# Shaping a minibinder for D,D-heptose 1,7-bisphosphate phosphatase

The target is D,D-heptose 1,7-bisphosphate phosphatase from Actinomycetota.

Target sequence: MPNRDRPAAVLFDRDGTLIADVPYNRDPDLVAPLPGARHALDRLRWAGVPVGVVTNQSGVARGLIQTRELRRVHARVEELLGPFDVWAVCPHDEDDGCGCRKPAPGLVFRAAAVLGVSARDCVLIGDIGRDVEAARAAGARGILVPTAQTLAREIQDAQEVAHDLADAVDRALRPRPPASGTARERAAAARAARERAARPESEALP

Starting binder sequence: MSEKEVEKYKLLAAADNLALAADEAGDDELYDKIERWIRKNYDKYEIAIFANKASEEDLEKIRKELEEE

Predicted complex (target, then binder):
Amino acid sequence: MPNRDRPAAVLFDRDGTLIADVPYNRDPDLVAPLPGARHALDRLRWAGVPVGVVTNQSGVARGLIQTRELRRVHARVEELLGPFDVWAVCPHDEDDGCGCRKPAPGLVFRAAAVLGVSARDCVLIGDIGRDVEAARAAGARGILVPTAQTLAREIQDAQEVAHDLADAVDRALRPRPPASGTARERAAAARAARERAARPESEALP
Amino acid sequence: MSEKEVEKYKLLAAADNLALAADEAGDDELYDKIERWIRKNYDKYEIAIFANKASEEDLEKIRKELEEE
């Protein structure tokens, strides 16, 4: 395959995708990488593909997280998962009328702009529908990696569904498929998400 | 997104990068100076927090602007 089939960058949601979802987390010691996250990122780094994070953090607008605390949480994420080429963070509440809070496309556009690439050449990997919707709105490719909390309709509506982060990276490194994934693939991804949620972290899939 | 908007977000990213570095060094005076600069030059609806590598050109531009405070 030509190297030009690689994405210009792969962007990830933070909570529920790279690290465990701790609501309004302001404590770096509570950062817990999800199984396979470091290896998935390292595969992209080895391939020379820039990696970034796009995340909604309404705790900032709500006064639950100070920006200083959020920067410390980000630093801890990088200690555990390696460096990211960009972080695009929406600090707004849903009532703030911003253009960046997912499912709006603003974080994808801003991440792509800072990286010097076109948003349409980026992939966004996340665990809920607003991640895929933000990618679509930006003209980027969206890949859903469900958790046990991902809604059935989000799995049904996503154009691409992967059963874990390793599968999502495999897909991101191949050309976008011309059609939606099969019902079998979606059911397998839902089963895999439930199986990951039921296991102790030390026994989770790679 | 216009070239002007792109440069605006690159400069914000540089300021965030310097704020993190100041915090890691325990330099609260510099950290507060950077936060005041961010609040002066960006508003609530334009702020997206970046923690990424900024170009040396953008970092130097921020340092120069901070000297004007």
């Amino acid at each position: 395959m030509p190297n030009r089939d690689r994405p210009a960058a792969v962007l990830f949601d933070r909570d529920g995708t790279l690290i465990a979802d701790v609501p309004y987390n302001r404590d770096p010691d509570l950062v817990a990488p999800l199984p396979g996250a470091r290896h998935a990122l390292d595969r992209l780094r080895w391939a020379g593909v820039p990696v970034g994070v796009v995340t909604n953090q309404s705790g900032v607008a709500r006064g639950l997280i100070q920006t200083r605390e959020l920067r410390r949480v980000h630093a801890r994420v990088e200690e555990l998962l390696g460096p990211f080429d960009v972080w695009a963070v929406c600090p707004h509440d849903e009532d703030d009328g911003c253009g960046c809070r997912k499912p709006a496309p603003g974080l994808v556009f801003r991440a792509a702009a800072v990286l010097g690439v076109s948003a349409r050449d980026c992939v966004l990997i996340g665990d809920i529908g607003r991640d895929v919707e933000a990618a679509r709105a930006a003209g980027a490719r969206g890949i859903l990696v469900p958790t046990a909390q991902t809604l059935a309709r989000e799995i049904q509506d996503a154009q691409e569904v992967a059963h874990d982060l390793a599968d999502a990276v495999d897909r991101a490194l191949r050309p976008r498929p011309p059609a939606s994934g099969t019902a079998r693939e979606r059911a397998a991804a839902a089963r895999a998400a439930r199986e990951r949620a039921a296991r102790p972290e030390s026994e989770a899939l790679p | 997104m216009s070239e002007k908007e792109v440069e605006k977000y690159k400069l914000l990213a540089a300021a965030d990068n310097l704020a993190l570095a100041a915090d890691e060094a325990g330099d609260d005076e510099l950290y507060d100076k950077i936060e005041r600069w961010i609040r002066k030059n960006y508003d609530k609806y334009e702020i997206a927090i970046f923690a990424n590598k900024a170009s040396e050109e953008d970092l130097e531009k921020i340092r120069k602007e901070l000297e004007e405070e």

Every structure and every effect on binding described here comes from computational prediction, not from measurement.

## The target's arginine-rich helix and the binder's strand

Is the predicted effect of D23A/A48L on affinity positive, negative or null? Negative, so the starting design stays. D23, in the binder's first helix, lies against target R68 and forms salt bridges with R68 and R72, whereas alanine holds no lasting contact. On the binder's strand, A48 only grazes the target, while L48 rests on target P91 and pairs its backbone with that of V89. The lost charge pairing probably outweighs the closer fit of the strand.

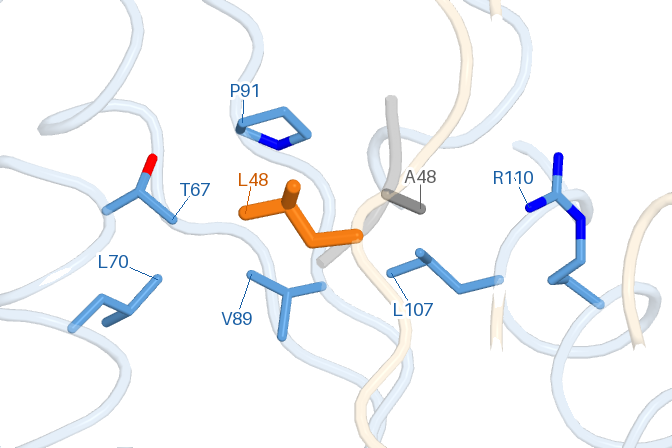
A48L, with the old side chain in gray, the new one in orange, and target T67, L70, V89, P91, L107 and R110 in blue. Only one of the repeated predictions is pictured each time, with dashes for its possible hydrogen bonds; the text goes by what most predictions agree on, which may be fewer bonds.

Suppose A19Y/K44S is swapped in. Would that be an upgrade for binding? No, it is predicted to be a large downgrade. In the first helix, tyrosine lies on target R71 as A19 does. The binder's loop residue K44 has a backbone hydrogen bond to target H92 and a salt bridge with D96, and serine keeps neither. Binder E35 also loses its links to target T67 and R71. The detached loop residue, crowding near R71, or both could be responsible.

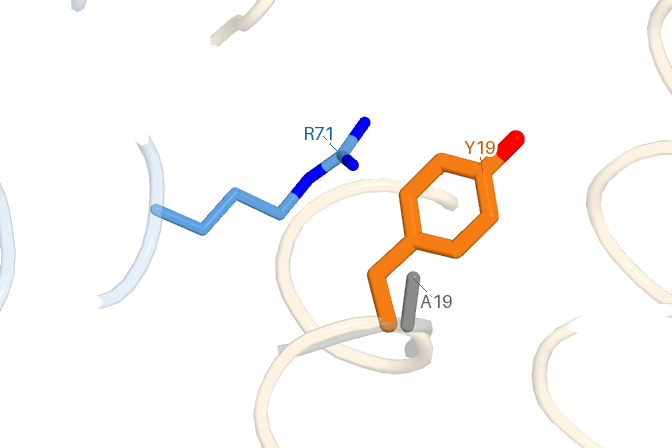
A19Y beside target R71.

Is the D23P/A51V variant expected to keep, gain or lose binding? It is likely to lose a great deal. The complex cannot be modelled reliably, so no new contacts can be read. Proline removes the charge that pairs with target R68 and R72, and it tends to disrupt helices. That makes it a likelier cause than the mutation of binder A51, a loop residue that only skims target E78 and W87.

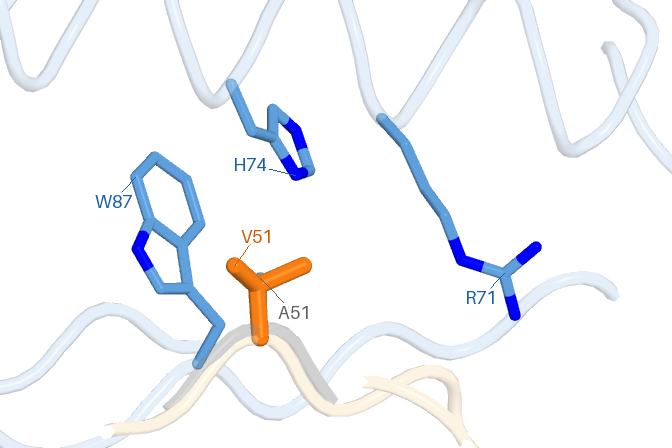
A51V with target R71, H74 and W87.

How does D23E/Y31F change predicted binding? It erodes it sharply. Binder E23 still bridges to target R68 and R72. In the second helix, F31 still leans on R68, but without the tyrosine hydroxyl it makes no hydrogen bond to target R71 or to the backbone of R68. Binder A19, D28 and E35 lose contacts nearby as well. These conservative mutations appear to unsettle a polar network that depends on exact geometry.

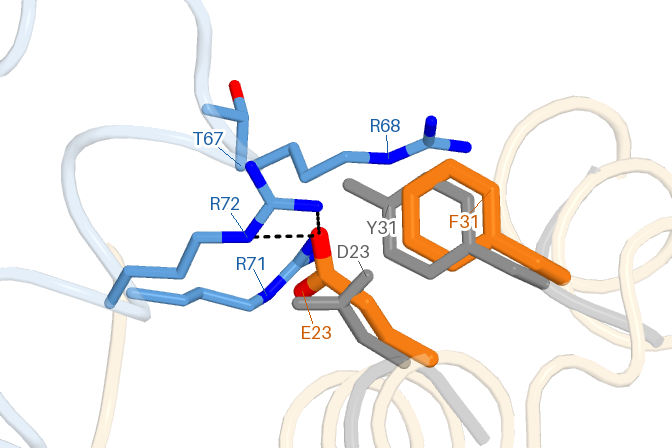
D23E/Y31F with target T67, R68, R71 and R72.

Does D16Y/F50Y make the binder hold the target better? No, it is predicted to bind worse. On the strand, Y50 keeps the packing of F50 against target W87 and adds a backbone hydrogen bond to it. In the first helix, Y16 merely rests on target R71, where D16 forms a salt bridge, and binder A19 comes away from that arginine. A bulky ring may be a poor substitute for a polar partner here.

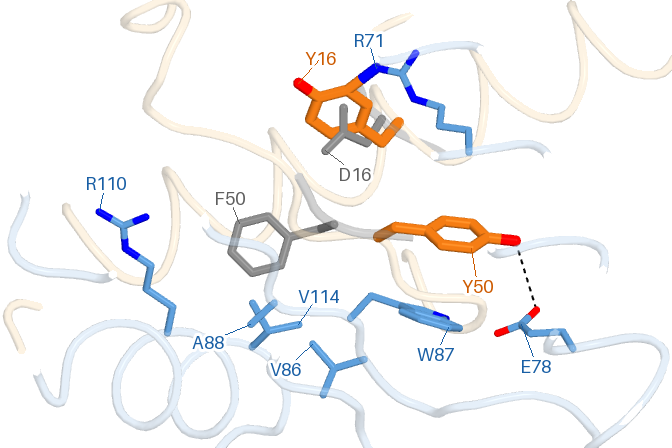
D16Y/F50Y with target residues including R71, E78, V86, W87 and A88.

What is the net effect of altering the starting design by D23E/A48M? A net loss in predicted binding. Binder M48 reaches target V60, T67, V89 and P91, well beyond what alanine touches, and E23 preserves the salt bridges of D23. However, binder A19 leaves target R71, D28 loses its bridge to R68, and Y31 loses its bond to the R68 backbone. The same losses occur in D23E/Y31F, suggesting that the longer glutamate disturbs its neighbors.

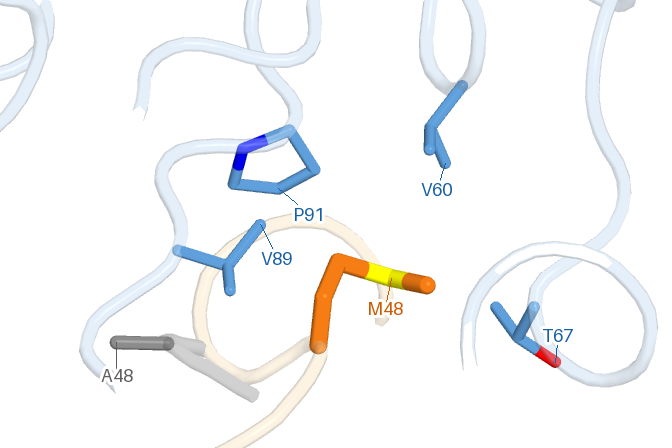
A48M with target V60, T67, V89 and P91, with the old binder overlaid on the new pose.

Is the computed effect of I47P/A48L positive, negative or null? Positive, and this becomes the best design so far. In the loop before the binder's strand, I47 hardly meets the target, but P47 settles against target C100, L107 and R110. L48 again pairs with the backbone of target V89 and covers P91, and binder I49 gains contact with target A88. This snugger fit seems to outweigh binder M1 leaving target F109 and E35 losing its bond to T67, although neither mutation is tested alone.

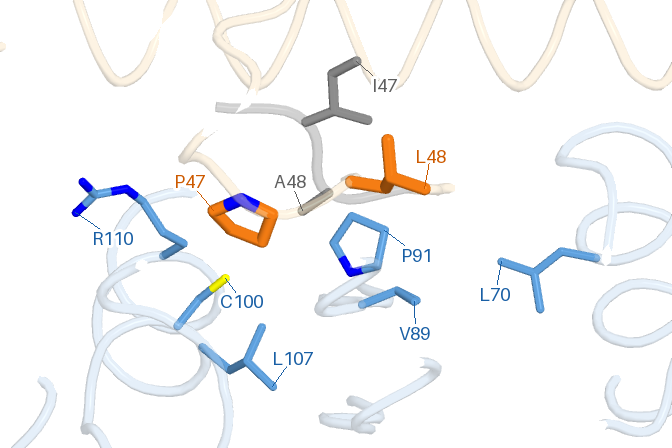
I47P/A48L with target L70, V89, P91, C100, L107 and R110, with the old binder overlaid on the new pose.

## The binder's helices opposite target R68 and R71

Suppose A19Y/L20V is added to that design. Would binding get an upgrade? No, the prediction is a steep downgrade. Binder L20 lies against target R71 and A75, but the shorter valine scarcely reaches R71. Y19 keeps alanine's contact with that arginine. Binder Y31 shifts its hydrogen bond from target R71 to R68, which loses its packing with binder D23 and its bridge to D28. Both variants with Y19 fare badly, hinting that there is little room at this position.

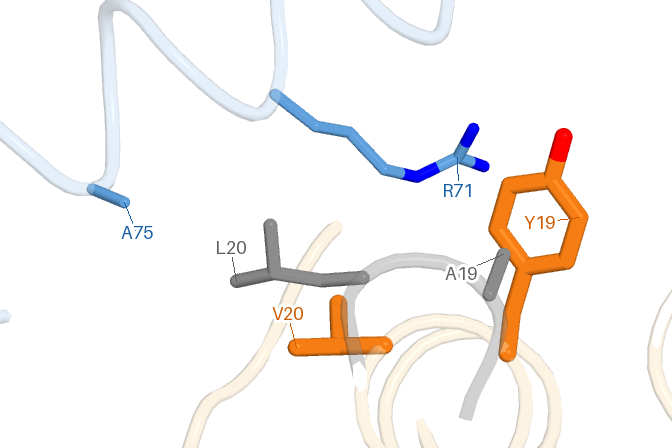
A19Y/L20V with target R71 and A75.

Should we expect D16N/L30T to keep, gain or lose binding? It is predicted to gain, and both mutations are carried forward. Binder N16 replaces the salt bridge to target R71 with a hydrogen bond. Position 30, in the second helix, has no stable target contact before or after. Elsewhere, binder E46 loses a bridge to target R110, and F50 loses contact with target L70. The contacts do not explain this improvement.

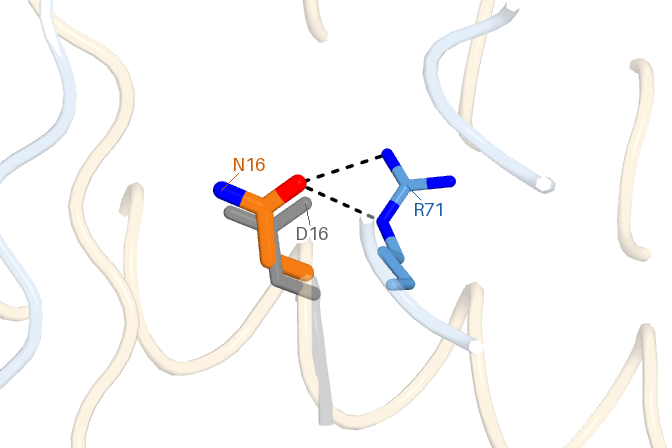
D16N beside target R71.

What does D23W/D28E do to modelled binding? It erodes it severely, and no trustworthy arrangement of the complex emerges. Before the mutations, binder D23 and the second helix's D28 both pair with target R68, and D23 also pairs with R72. Glutamate preserves the charge at 28, while tryptophan puts a large neutral ring at 23, which makes D23W the stronger suspect.

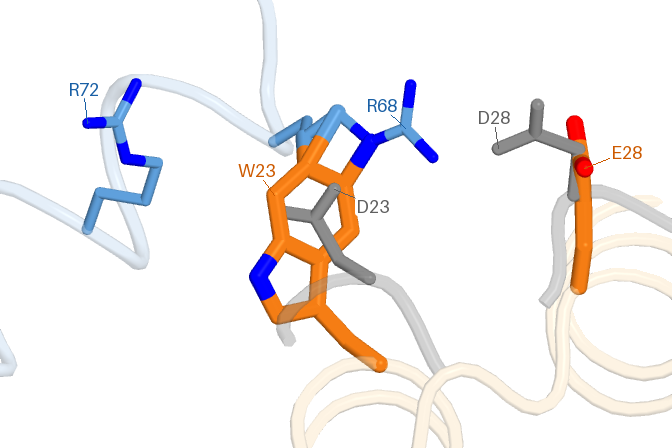
D23W/D28E with target R68 and R72.

## The binder's strand, flanking loops and first helix

Does P47V/L48M improve binding? No, predicted binding stays about the same, so P47 and L48 remain. Like proline, binder V47 touches target C100 and R110, and it also meets L107. M48 retains leucine's backbone bond to target V89 and contact with P91 while spreading onto T67 and L70. At target H92, packing by binder Y45 replaces the bond from K44. This patch seems to accept more than one set of aliphatic side chains, and extra contact need not bring a gain.

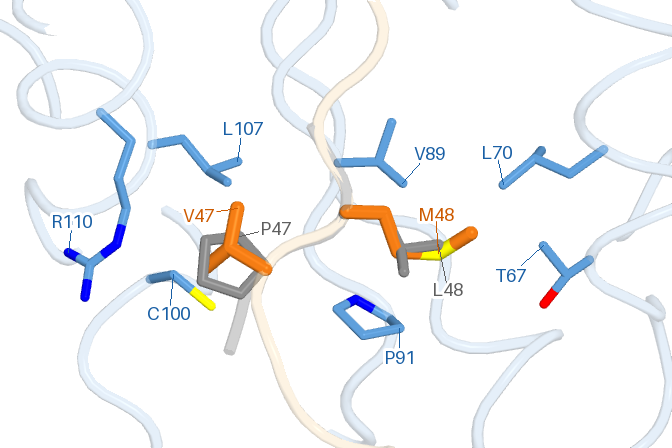
P47V/L48M with target T67, L70, V89, P91, C100, L107 and R110.

What is the net effect when the best design so far receives Y9L/N52H? A net gain in predicted binding, and both mutations are kept. In the first helix, L9 gives up tyrosine's hydrogen bond to target R110 but packs against both R110 and V114. In the loop after the strand, H52 keeps asparagine's contact with target P83 and adds a hydrogen bond to E78 and backbone pairing with F84. Binder E46 also regains its bridge to R110. Either site could supply the benefit.

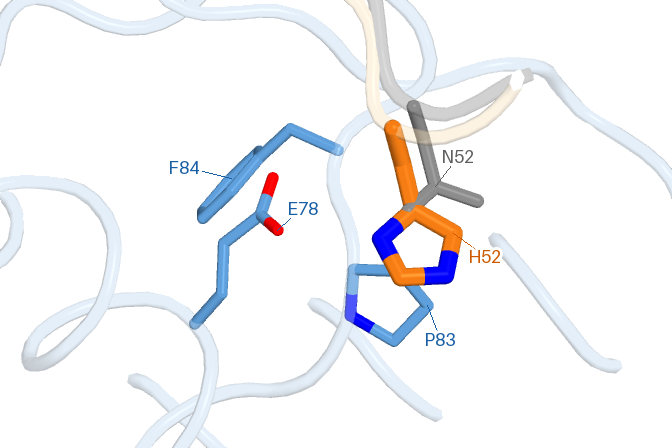
N52H with target E78, P83 and F84.

Is the effect of N16D/E57A on predicted affinity positive, negative or null? Essentially null, and the variant is not adopted. Binder D16 packs against target R71 and restores the salt bridge in place of asparagine's hydrogen bond. Position 57, in the third helix, makes no lasting target contact either way. Position 16 thus appears to accept either small polar residue, which cautions against crediting the earlier gain to D16N alone.

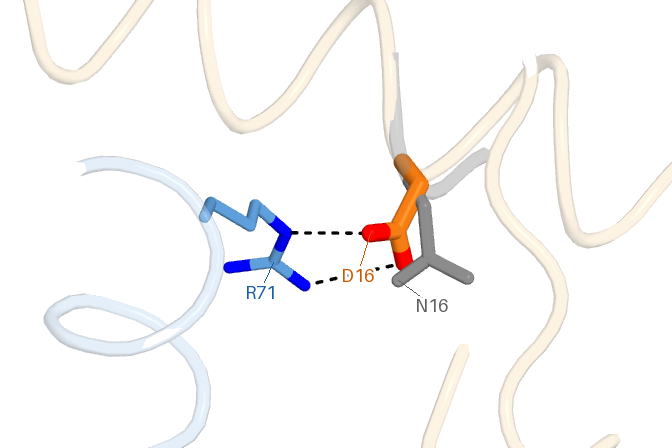
N16D beside target R71.

Suppose the loop after the strand takes A51P/H52A. Is that an upgrade? No, it is a predicted downgrade. Binder position 51 only brushes the target as either residue. A52 keeps the backbone bond to target F84 but loses histidine's contacts with E78 and P83. Further along, binder K44, P47 and L48 lose contacts with target H92, L107 and P91, respectively, although Y45 picks up target A61. The missing ring may matter, or proline may strain the neighboring strand.

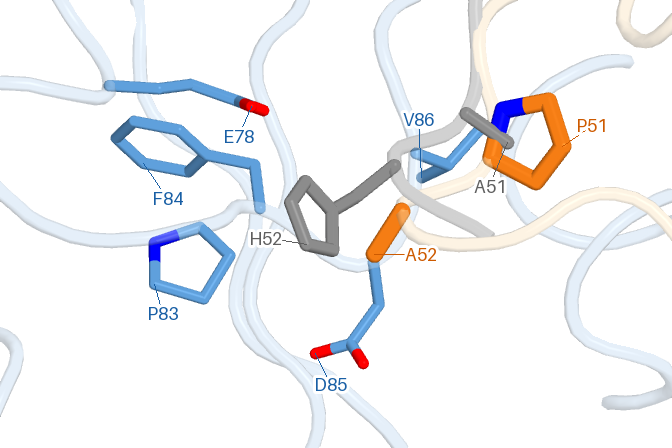
A51P/H52A with target E78, P83, F84, D85 and V86.

## The binder's helices and loops around the target's arginines

How does N17L/D28E change computed binding? It boosts it, giving a new best design so far. Binder position 17, in the first helix, has no persistent target contact as either residue, and E28 bridges to target R68 just as D28 does. Binder H52 now bonds to the backbone of target F84 through its side chain instead of its own backbone. These contacts offer no clear explanation. Leucine and glutamate both favor helices more than the residues they replace, so a steadier fold is one possibility.

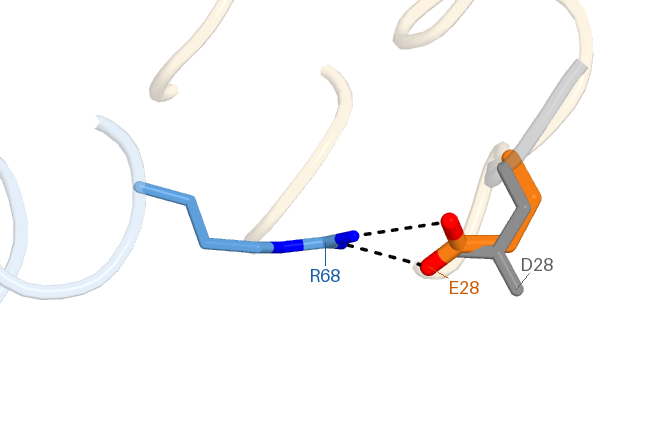
D28E beside target R68.

Does A19Q/Y45N make the binder bind better? No, it is predicted to bind far worse. Binder Q19 adds a hydrogen bond to target R71, and in the loop N45 rests on target C98, which Y45 only skims. Yet binder Y31 and E35 both lose their polar links to R71, and F50 leaves target L70. Glutamine may displace the arginine's other partners, consistent with the poor showing of every variant that enlarges A19.

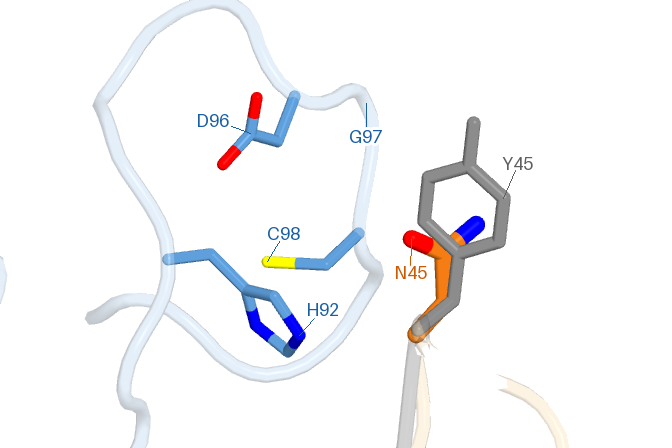
Y45N with target H92, D96, G97 and C98.

What is the net result of putting P47H/H52Y into the best design so far? A net loss in modelled binding. Binder H47 keeps contact with target C100 and R110 and hydrogen-bonds to the latter, but it lacks proline's contact with L107, and binder E46 loses its bridge to R110. Y52 lies on target E78, giving up histidine's hold on P83 and F84. A new salt bridge from binder K53 to target D85 apparently does not compensate.

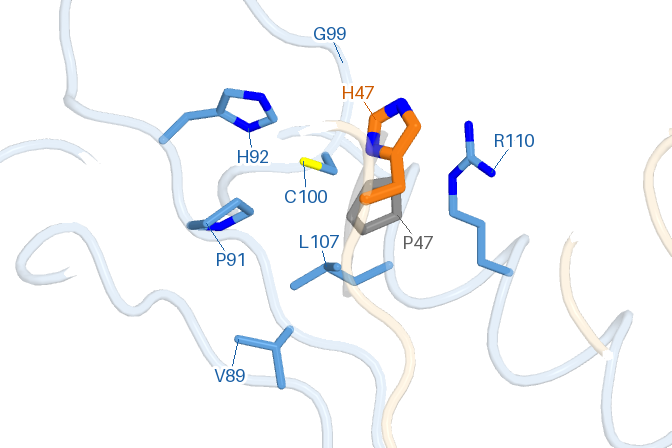
P47H with target residues including V89, P91, C100, L107 and R110.

Is the expected effect of Y31E/P47W on affinity positive, negative or null? Strongly negative. Binder E31 replaces tyrosine's hydrogen bond with salt bridges to target R68 and R71, and binder D32 also pairs with R68, but D23 and E28 lose their bridges to it. W47 keeps target C100 and R110 while trading L107 for G99 and G106, and binder K44 loses its bond to target H92. The added acid may compete for arginines that already have partners, and the large ring may shift the loop.

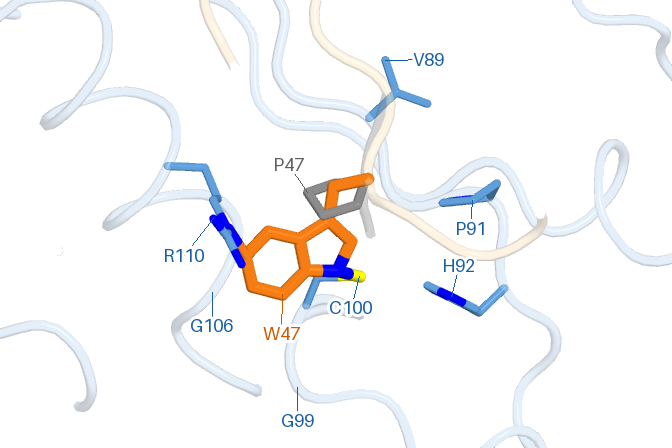
P47W with target residues including H92, G99, C100, G106 and R110.

## The whole interface

The overall best design carries Y9L/D16N/N17L/D28E/L30T/I47P/A48L/N52H. It is predicted to bind far better than the starting design, and its interface is modelled with confidence.

Final binder sequence: MSEKEVEKLKLLAAANLLALAADEAGDEETYDKIERWIRKNYDKYEPLIFAHKASEEDLEKIRKELEEE

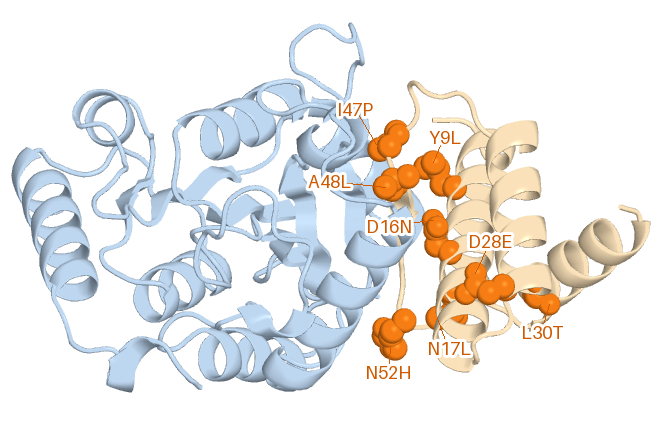
The final complex, with the target in pale blue, the binder in pale orange and the side chains that differ from the start as orange spheres.

Because the mutations come in pairs, preferences at single positions are inferences. Around target R68, R71 and R72, the predictions favor a precisely spaced polar network on the binder: aspartate at 23, acids at 28 and 35, tyrosine at 31, and asparagine or aspartate at 16. A small alanine at 19 and a leucine at 20 complete the packing against R71.

Along target W87 to P91, they favor a binder strand that pairs backbone to backbone and carries hydrophobic side chains, with leucine or methionine at 48, isoleucine at 49 and phenylalanine at 50. Before the strand, a compact proline or valine at 47 suits target C100, L107 and R110, while binder K44 bonds to target H92 and E46 pairs with R110. After it, histidine at 52 suits target P83 and F84. Binder M1, V6, L9 and K10 cover target R110, A113 and V114.

The predictions argue against replacing binder D23, even with glutamate, and against enlarging A19 or giving up Y31. Variants with aromatic rings at 16 or 47 also fare worse. Above all, the predictions disfavor new contacts with the target's arginines that come at the cost of their existing partners.